Target, the mitochondrial inner membrane protease ATP23 from Taphrinales (possibly a single domain of it): MNPTGSPLEDYKKLSSFDQWLLSMNCLVGRASPNEQQQYRAWRDETYAQPMLDRCNKSRDFLLSSSPGVLFMLKELDKVGCGMTTEQITCGPCLSQKGGFHPDRGIRLCSNQATAQAEVEKTLMHELVHAFDRCRFKVDWRNPKHHACSEIRAASLSGECGWWREYKAGNTGVTGIARHHQACVRRRAARAVAANPAVKNLDEATFLVNSVFDSCFQDTRPFERIY

Starting binder, a nanobody (VHH): QVQLQESGGGLVQAGGSLRLSCAVSGSTFSINEYGWYRQAPGKQREFVASIFSIGVTNYRDSVKGRFTISRDNAKNTVYLQMNSLKPEDTAVYYCNAADPNFGGGSFFPSYWGQGTQVTVSS

Predicted complex (target, then binder):
Amino acid sequence: MNPTGSPLEDYKKLSSFDQWLLSMNCLVGRASPNEQQQYRAWRDETYAQPMLDRCNKSRDFLLSSSPGVLFMLKELDKVGCGMTTEQITCGPCLSQKGGFHPDRGIRLCSNQATAQAEVEKTLMHELVHAFDRCRFKVDWRNPKHHACSEIRAASLSGECGWWREYKAGNTGVTGIARHHQACVRRRAARAVAANPAVKNLDEATFLVNSVFDSCFQDTRPFERIY
Amino acid sequence: QVQLQESGGGLVQAGGSLRLSCAVSGSTFSINEYGWYRQAPGKQREFVASIFSIGVTNYRDSVKGRFTISRDNAKNTVYLQMNSLKPEDTAVYYCNAADPNFGGGSFFPSYWGQGTQVTVSS
């Protein structure tokens, strides 16, 4: 079988038994990266509408009921950049869980974050970016600005809590605080590595570390404890 | 890169219909989503509808059942069929195309048309 460059087309060429076997291997964590891509492409096409509908329901619930989300929306309104529900949209994405653009608002990626708790953390992450753009005039083309906003978003969104690190297999010996900061550094570095002005992950890590202390300590709009 | 040109706007009576067209040109290889947004004077631009390369569509609640987004790949054109129009649908309608390289950070490229005015009289 020749590679076609289309994971979905490759999946469709499999027999029904091989499709079933590939799905089972994905469930038990035995699938290769290529097999995982084929399965995800099939899942994303087959369940696109149900995943979108679930994302829309999760968004609506979070916008009405999540204390963190409501707080961030209120703080955005206070700084003149209020965001309406119409600027927070769902849709499929290639690999990311969400994104923010000043002209379009927030995207929640329906195929990448399906559980409501994951959608909440993604939404909180992107709301921090919206706040940074509005309040601090962050320019993501500048890698230091980008690094600072990623550090803040990863720290303040709740995505780096101890329980989340446990589920991701990143739990180690000792200190919840050390695991939290390690998670924030790691996630910020991976996000910054995608910046066109950044050569690779090593440069991204250096940039993140160079601004970490000042940006991590800046918890606005939340109350500064220090 | 990608150029978008809207057409089909105009004045219409409440309850009427319009079909907006968005002619797409340029390098569209990376585009995964096309959408329609609208902006009334003094208001923020708001989402109306989107269509993704895998065929799924999404609509704002207030237009569901009245508006239909569609795409003609042969003509490289995106449409918005608007039925049962209401005065509150009055706005400038913008076509949008989005690059699927949606960073997990804070930036992704997108492209906008110039807009076409839709006015719904009572």

Numbering runs sequentially along each chain, with no antibody scheme. The site spanned the target's helix around Ala48 to Asn56, its strands and loops from Gly82 to Cys109, and a region around His129 and Trp140. The binder approached it with its CDR loops and part of its framework. All structures and binding effects here were computed, and none is an experimental finding. Each round modified the reference, the best design up to that point.

Val56 to Leu in CDR2, with Ser106 to Met in CDR3, was expected to raise affinity for the target. Leu56 kept valine's contacts with target Ala48, Gln49 and Pro92 and also reached Leu52. Ser106 had rested against target His129, whereas Met106 extended to Trp140 and His146 as well. Binder Ile54 came away from target Pro92. Both longer side chains probably buried more surface, though their shares could not be separated. This variant became the reference.

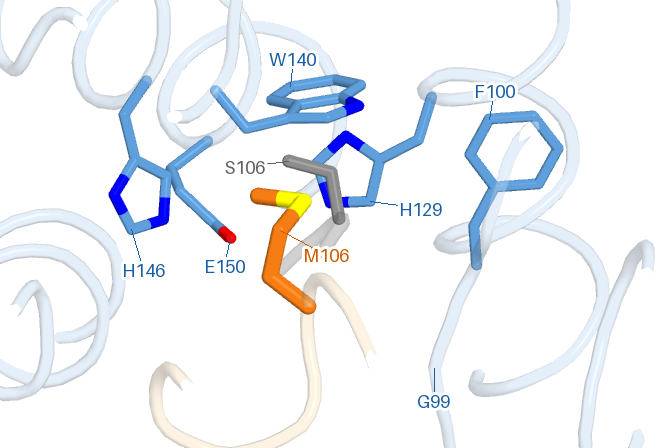
Ser106 to Met near target His129, Trp140 and His146, with the old side chain gray, the new one orange and target residues blue. Dashes in these pictures mark polar contacts in a single prediction; the description keeps to bonds found in a majority of the models.

Against that baseline, Phe107 to Trp and Ser110 to Tyr, both in CDR3, sharply lowered predicted affinity. Trp107 stayed on target Trp140 but exchanged His101 for Pro196. Tyr110 lay against target His101, Asp103 and Arg104, where serine had made little contact. Binder Asn58 lost its hydrogen bond to target Asn56, so the added bulk may have disturbed the fit farther away.

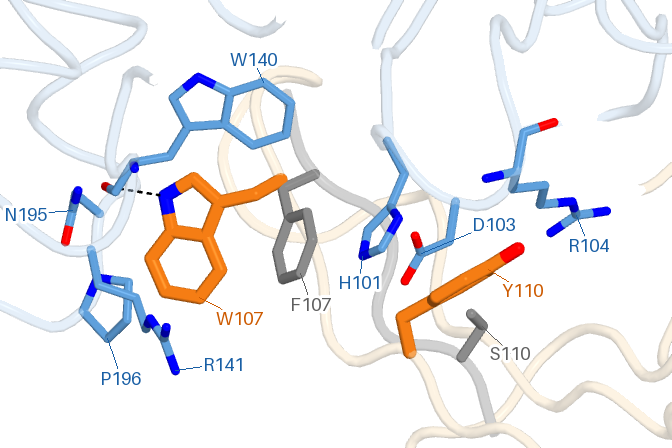
Phe107 to Trp and Ser110 to Tyr, with target His101, Arg104, Trp140 and Pro196.

With Gly104 to Thr and Ser110 to Asp in CDR3, modelled binding trailed far behind the reference. Thr104, like glycine, only grazed the target around Gln96. Asp110 met target Arg104 but formed no salt bridge, despite their opposite charges. Binder Asn58 lost its hydrogen bonds to both target Asn56 and the Cys90 backbone, which may have outweighed the separation of binder Asp61 from the like-charged target Asp60.

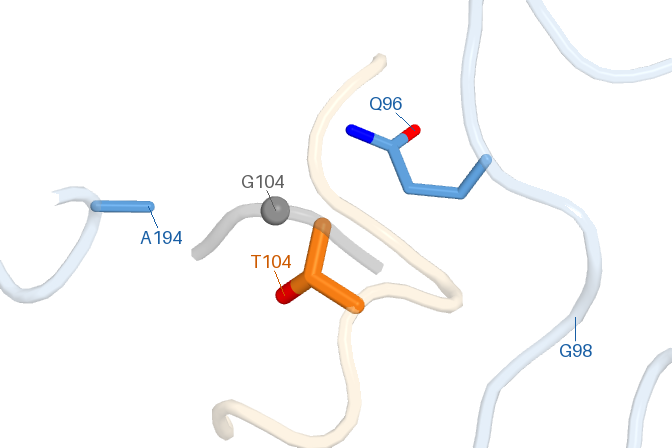
Gly104 to Thr beside target Gln96, Gly98 and Ala194.

A variant combining Leu56 to Met in CDR2 with Phe102 to Tyr, Gly103 to Asn and Ser110 to Met in CDR3 was predicted to lose much of its affinity. In the reference, Leu56 had sat among target Ala48, Gln49, Leu52 and Pro92, and Phe102 against Pro196, while the other two hardly met the target. The variant could not be placed reliably, so its contacts offered no explanation.

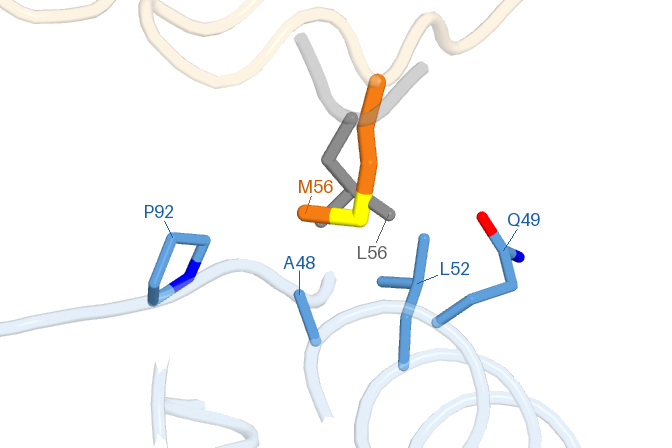
Leu56 to Met with target Ala48, Gln49, Leu52 and Pro92.

When Pro100 to Ile and Gly105 to Pro were introduced in CDR3, the prediction was tighter binding. Both made only light contact: Ile100 near target Pro92, Cys93 and Arg107, where proline had brushed Gln96, and Pro105 near Gln96 and Phe100, much like glycine. Elsewhere, binder Phe107 gained packing against target His146 and Asn195, and the binder's Arg45 backbone bonded to target Gln87. Proline restricts the backbone, so moving it along the loop may have favored a better-fitting shape. Both changes were carried forward.

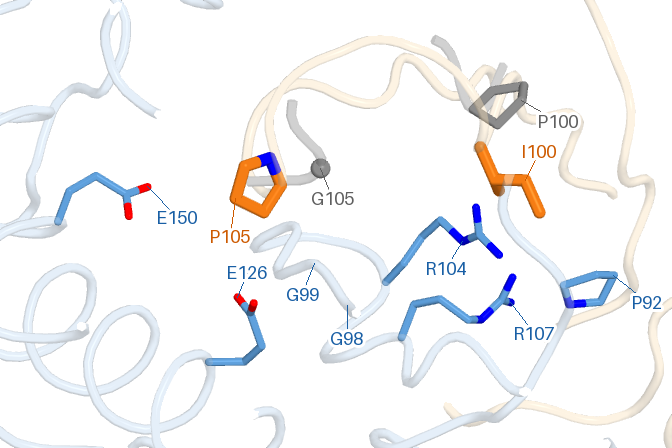
Pro100 to Ile and Gly105 to Pro, with target Pro92, Gly98, Gly99 and Arg107.

Ile100 to Val with Met106 to Ser, both in CDR3, was expected to lower affinity. Val100 remained loosely associated with target Pro92 and Arg107. Ser106 kept target Trp140 but lacked methionine's contact with His129, and a backbone hydrogen bond between binder Phe47 and target Glu86 disappeared. The result was consistent with methionine's reach being useful, although the valine may also have contributed.

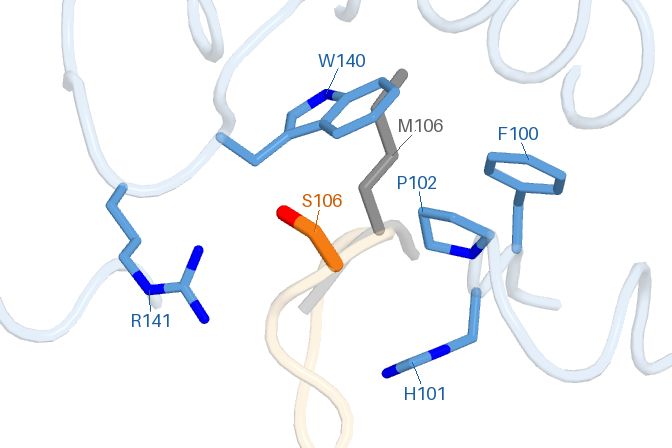
Met106 to Ser near target Phe100, His101 and Trp140, with the old binder laid onto the new pose.

Relative to the reference, Asn58 to Val in CDR2, with Ala98 to Glu, Asn101 to Val and Met106 to Phe in CDR3, greatly reduced computed affinity. Glu98 formed salt bridges with target Arg104 and Arg107, and Phe106 left His129 for Phe100 and His101. However, valine side chains cannot hydrogen bond, and the links from binder Asn58 to target Asn56 and Cys90 and from binder Asn101 to target Leu94 vanished. Framework contacts with target Gly82, Glu86 and Gln87 went too. The new salt bridges apparently could not compensate.

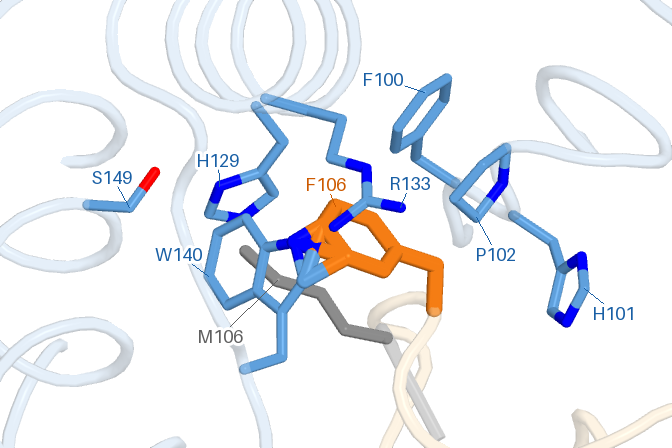
Met106 to Phe among target Phe100, His101, His129 and Trp140.

Predicted binding by the CDR3 variant with Phe107 to Tyr and Phe108 to Asp fell short of the reference. Phe107 had nestled against target Trp140, His146 and Asn195, whereas Tyr107 lay against Arg141. Asp108 pressed closer to target His101 than phenylalanine had, and the bond from binder Asn58 to target Asn56 was lost. Losing the aromatic packing around Trp140 was a plausible cost.

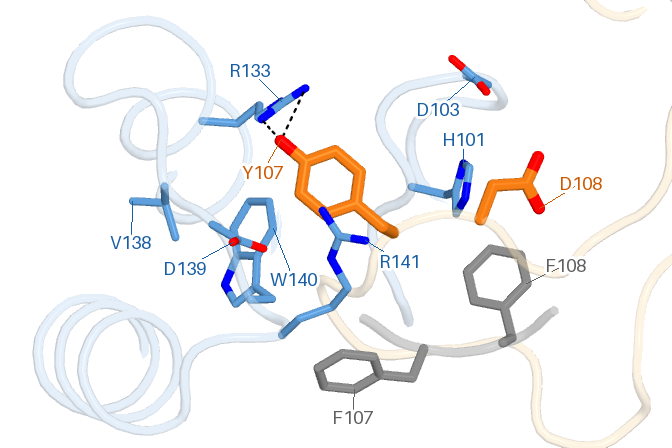
Phe107 to Tyr and Phe108 to Asp near target His101, Trp140 and Arg141, with the old binder laid onto the new pose.

The CDR2 variant with Phe52 to Leu and Leu56 to Arg was predicted to lose affinity by a wide margin. Phe52 had covered target Gly91, Pro92 and Arg107, next to the patch occupied by Leu56. The binder shifted, putting Leu52 against target His101 and Asp103, while Arg56 formed a salt bridge with Asp103. Framework contacts again came apart. A smaller side chain and a charged one probably suited the largely nonpolar Pro92 surface poorly.

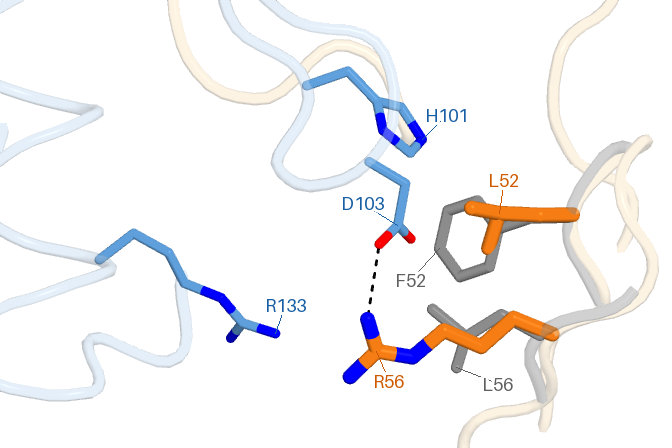
Phe52 to Leu and Leu56 to Arg by target His101, Asp103 and Arg133, with the old binder laid onto the new pose.

Introducing Thr57 to Tyr in CDR2 and Ala98 to Ser in CDR3 gave much looser modelled binding. Tyr57 skimmed target Gln49 and Leu52 just as threonine had. Ser98 added a hydrogen bond to target Arg104, and binder Gln44 added one to target Gln87. These contacts did not explain the decline.

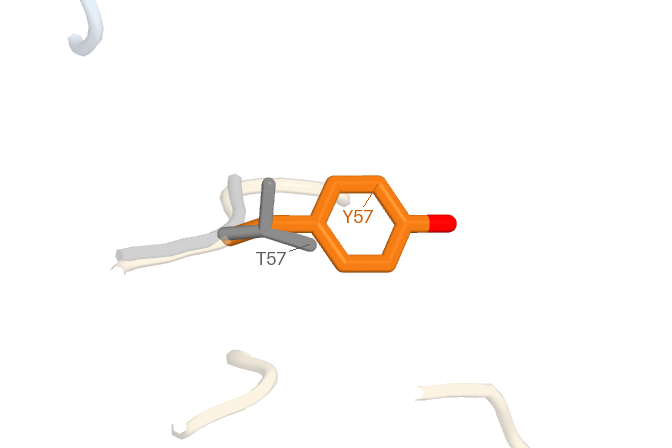
Thr57 to Tyr, with no target residue close enough to be drawn.

Glu33 to Trp in CDR1, together with Asn101 to Phe, Gly103 to Trp and Met106 to Thr in CDR3, was expected to lower affinity severely. No dependable complex emerged. The changes removed the carboxylate that paired with target Arg104 and Arg107, the amide that bonded to the Leu94 backbone, and the long side chain spanning His129 and Trp140. Any of these losses, or the three new aromatic side chains, could have been responsible.

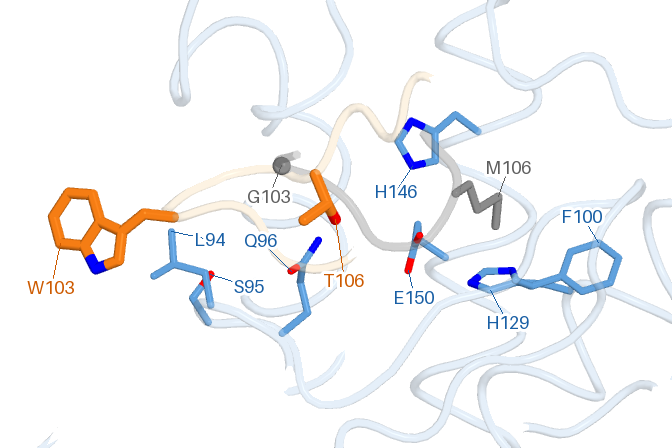
Gly103 to Trp and Met106 to Thr near target Gln96, His129 and His146, with the variant laid onto the earlier design's pose.

Compared with the reference, Asn96 to Pro and Gly104 to Arg in CDR3 cut predicted affinity steeply. The original residues had only brushed target Arg104 and Gln96, respectively, and the variant's position was uncertain. Proline might have distorted the base of the loop, or arginine might have been too large, but no contacts were available to test either idea.

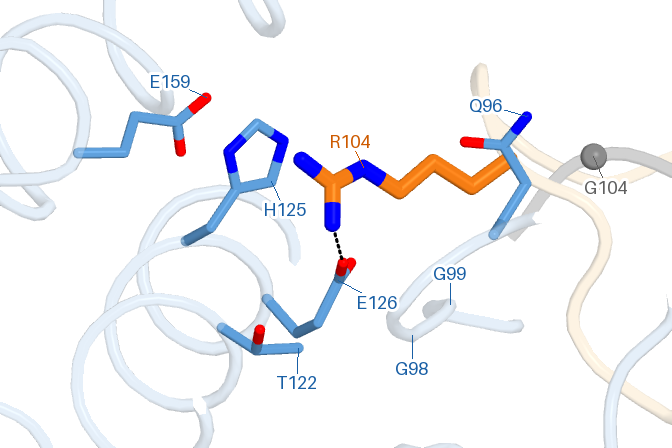
Gly104 to Arg with target Gln96, His125, Glu126 and Glu159.

With Ile54 to Asn in CDR2 and Asn101 to Leu, Phe102 to Thr and Phe108 to Tyr in CDR3, computed binding lagged far behind the reference. Again the binder found no reliable placement. Of the four original residues, only Asn101 had been firmly engaged, through target Leu94. Leucine could not supply its side-chain hydrogen bond, making that change a suspect, though an unproven one.

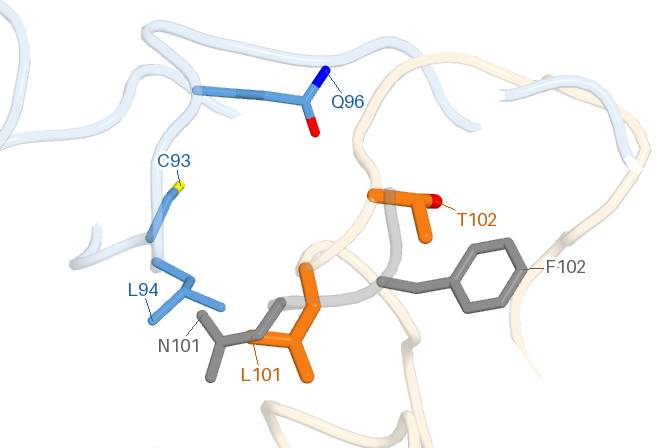
Asn101 to Leu and Phe102 to Thr beside target Cys93, Leu94 and Gln96.

The variant carrying Asn58 to Trp in CDR2 and Pro105 to Ser in CDR3 was predicted to suffer a large loss of affinity. The binder moved, and Trp58 lay on target Gly91, Pro92 and Arg107 without asparagine's hydrogen bonds. Ser105 bonded to target Phe100, His125 and Glu126, where proline had made only glancing contact with the target. Framework hydrogen bonds to target Gly82, Glu86 and Gln87 broke, suggesting that the new contacts came at the expense of the established fit.

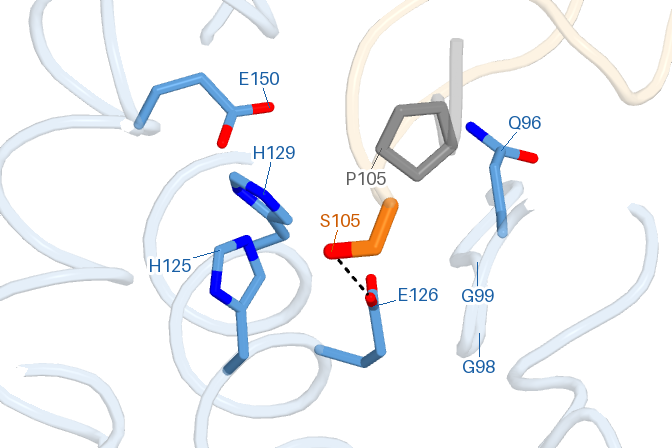
Pro105 to Ser with target Gln96, His125, Glu126 and His129.

When Asn58 to Arg in CDR2 was paired with Phe108 to Trp in CDR3, modelled binding became far looser. Arg58 abandoned target Asn56 and Cys90 for Thr89, bringing its positive charge close to target Arg107. Trp108 gained a backbone hydrogen bond to target His101, but framework contacts were lost. Charge repulsion and the missing asparagine bonds were likely contributors.

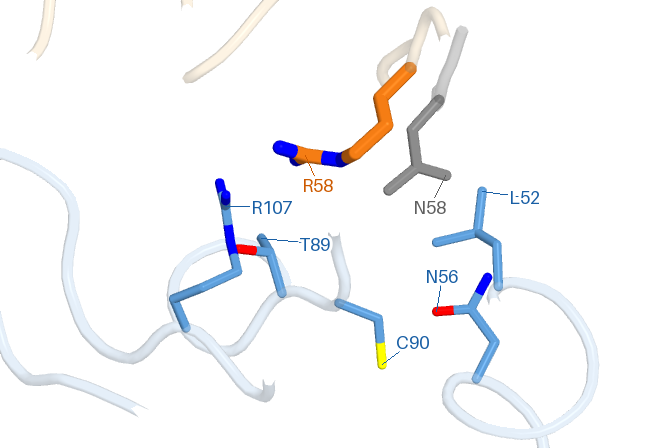
Asn58 to Arg among target Asn56, Thr89, Cys90 and Arg107.

Phe52 to Val in CDR2 with Met106 to Phe in CDR3 was expected to lower affinity substantially. The binder shifted, with Val52 on target Leu94 instead of Gly91, Pro92 and Arg107. Phe106 traded target His129 and Trp140 for Gly99, Phe100 and His101, and framework contacts were lost. Both variants with a smaller residue at binder position 52 had now been displaced, hinting that its ring helped set the orientation.

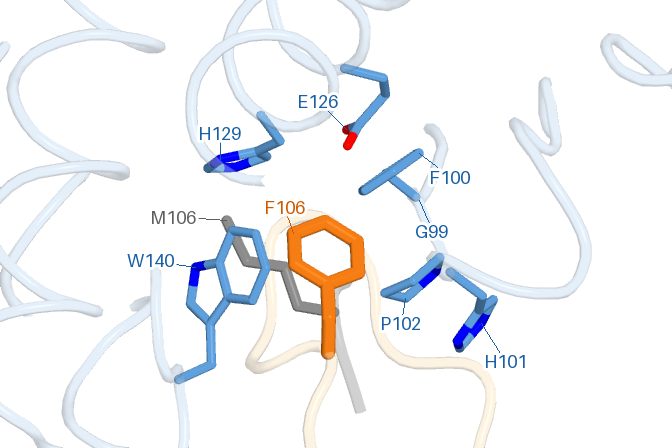
Met106 to Phe with target Gly99, Phe100, His101 and Trp140.

With the reference as the baseline, Tyr34 to Met in CDR1, Ser53 to Gly in CDR2, and Gly104 to Ser and Phe108 to Ile in CDR3 raised predicted affinity. Binder positions 34 and 53 had no steady target contact before or after. Ser104 hydrogen bonded to target Gln96, which glycine had merely grazed. Ile108 packed against target His101 and Arg104, where phenylalanine had only brushed His101. Binder Pro105 settled onto target Gly98, while binder Tyr37 lost its bond to target Arg104. The small hydroxyl and compact hydrophobic side chain plausibly helped, though neither was tested alone. All four changes were kept.

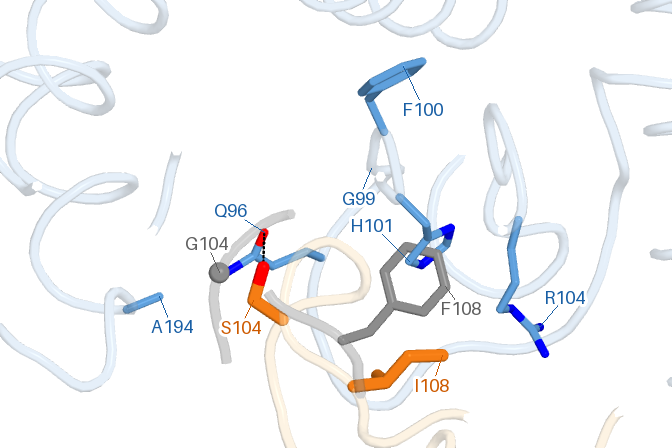
Gly104 to Ser and Phe108 to Ile, with target Gln96, His101 and Arg104.

This was the best design overall, with a confidently modelled interface and predicted binding far better than at the start. It carried Tyr34 to Met, Ser53 to Gly, Val56 to Leu, Pro100 to Ile, Gly104 to Ser, Gly105 to Pro, Ser106 to Met and Phe108 to Ile.

Final sequence: QVQLQESGGGLVQAGGSLRLSCAVSGSTFSINEMGWYRQAPGKQREFVASIFGIGLTNYRDSVKGRFTISRDNAKNTVYLQMNSLKPEDTAVYYCNAADINFGSPMFIPSYWGQGTQVTVSS

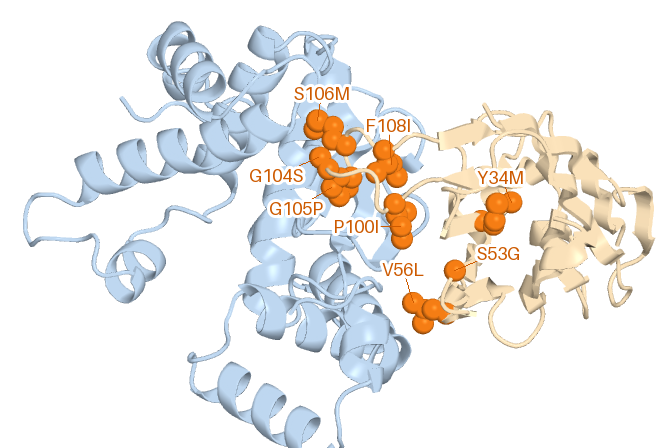
The whole final complex, with the target pale blue, the binder pale orange and side chains that differ from the start as orange spheres.

For this target, the predictions favored an acidic binder residue at 33 facing target Arg104 and Arg107, and a framework that kept its contacts with target Gly82, Glu86 and Gln87. In CDR2, they favored phenylalanine at 52 and leucine at 56 around target Pro92, with asparagine at 58 bonding to target Asn56 and Cys90. In CDR3, they favored methionine at 106 and phenylalanine at 107 against target Trp140 and His146, supported by isoleucines at 100 and 108, a small polar residue at 104 and proline at 105.

The predictions disfavored variants that shrank binder Phe52, replaced Asn58 or Asn101, put arginine at 56 or 58, or enlarged the ring at 107 or 108. New salt bridges and hydrogen bonds did not rescue variants that gave up the existing fit. Because every round combined changes, these preferences for individual positions remain inferences.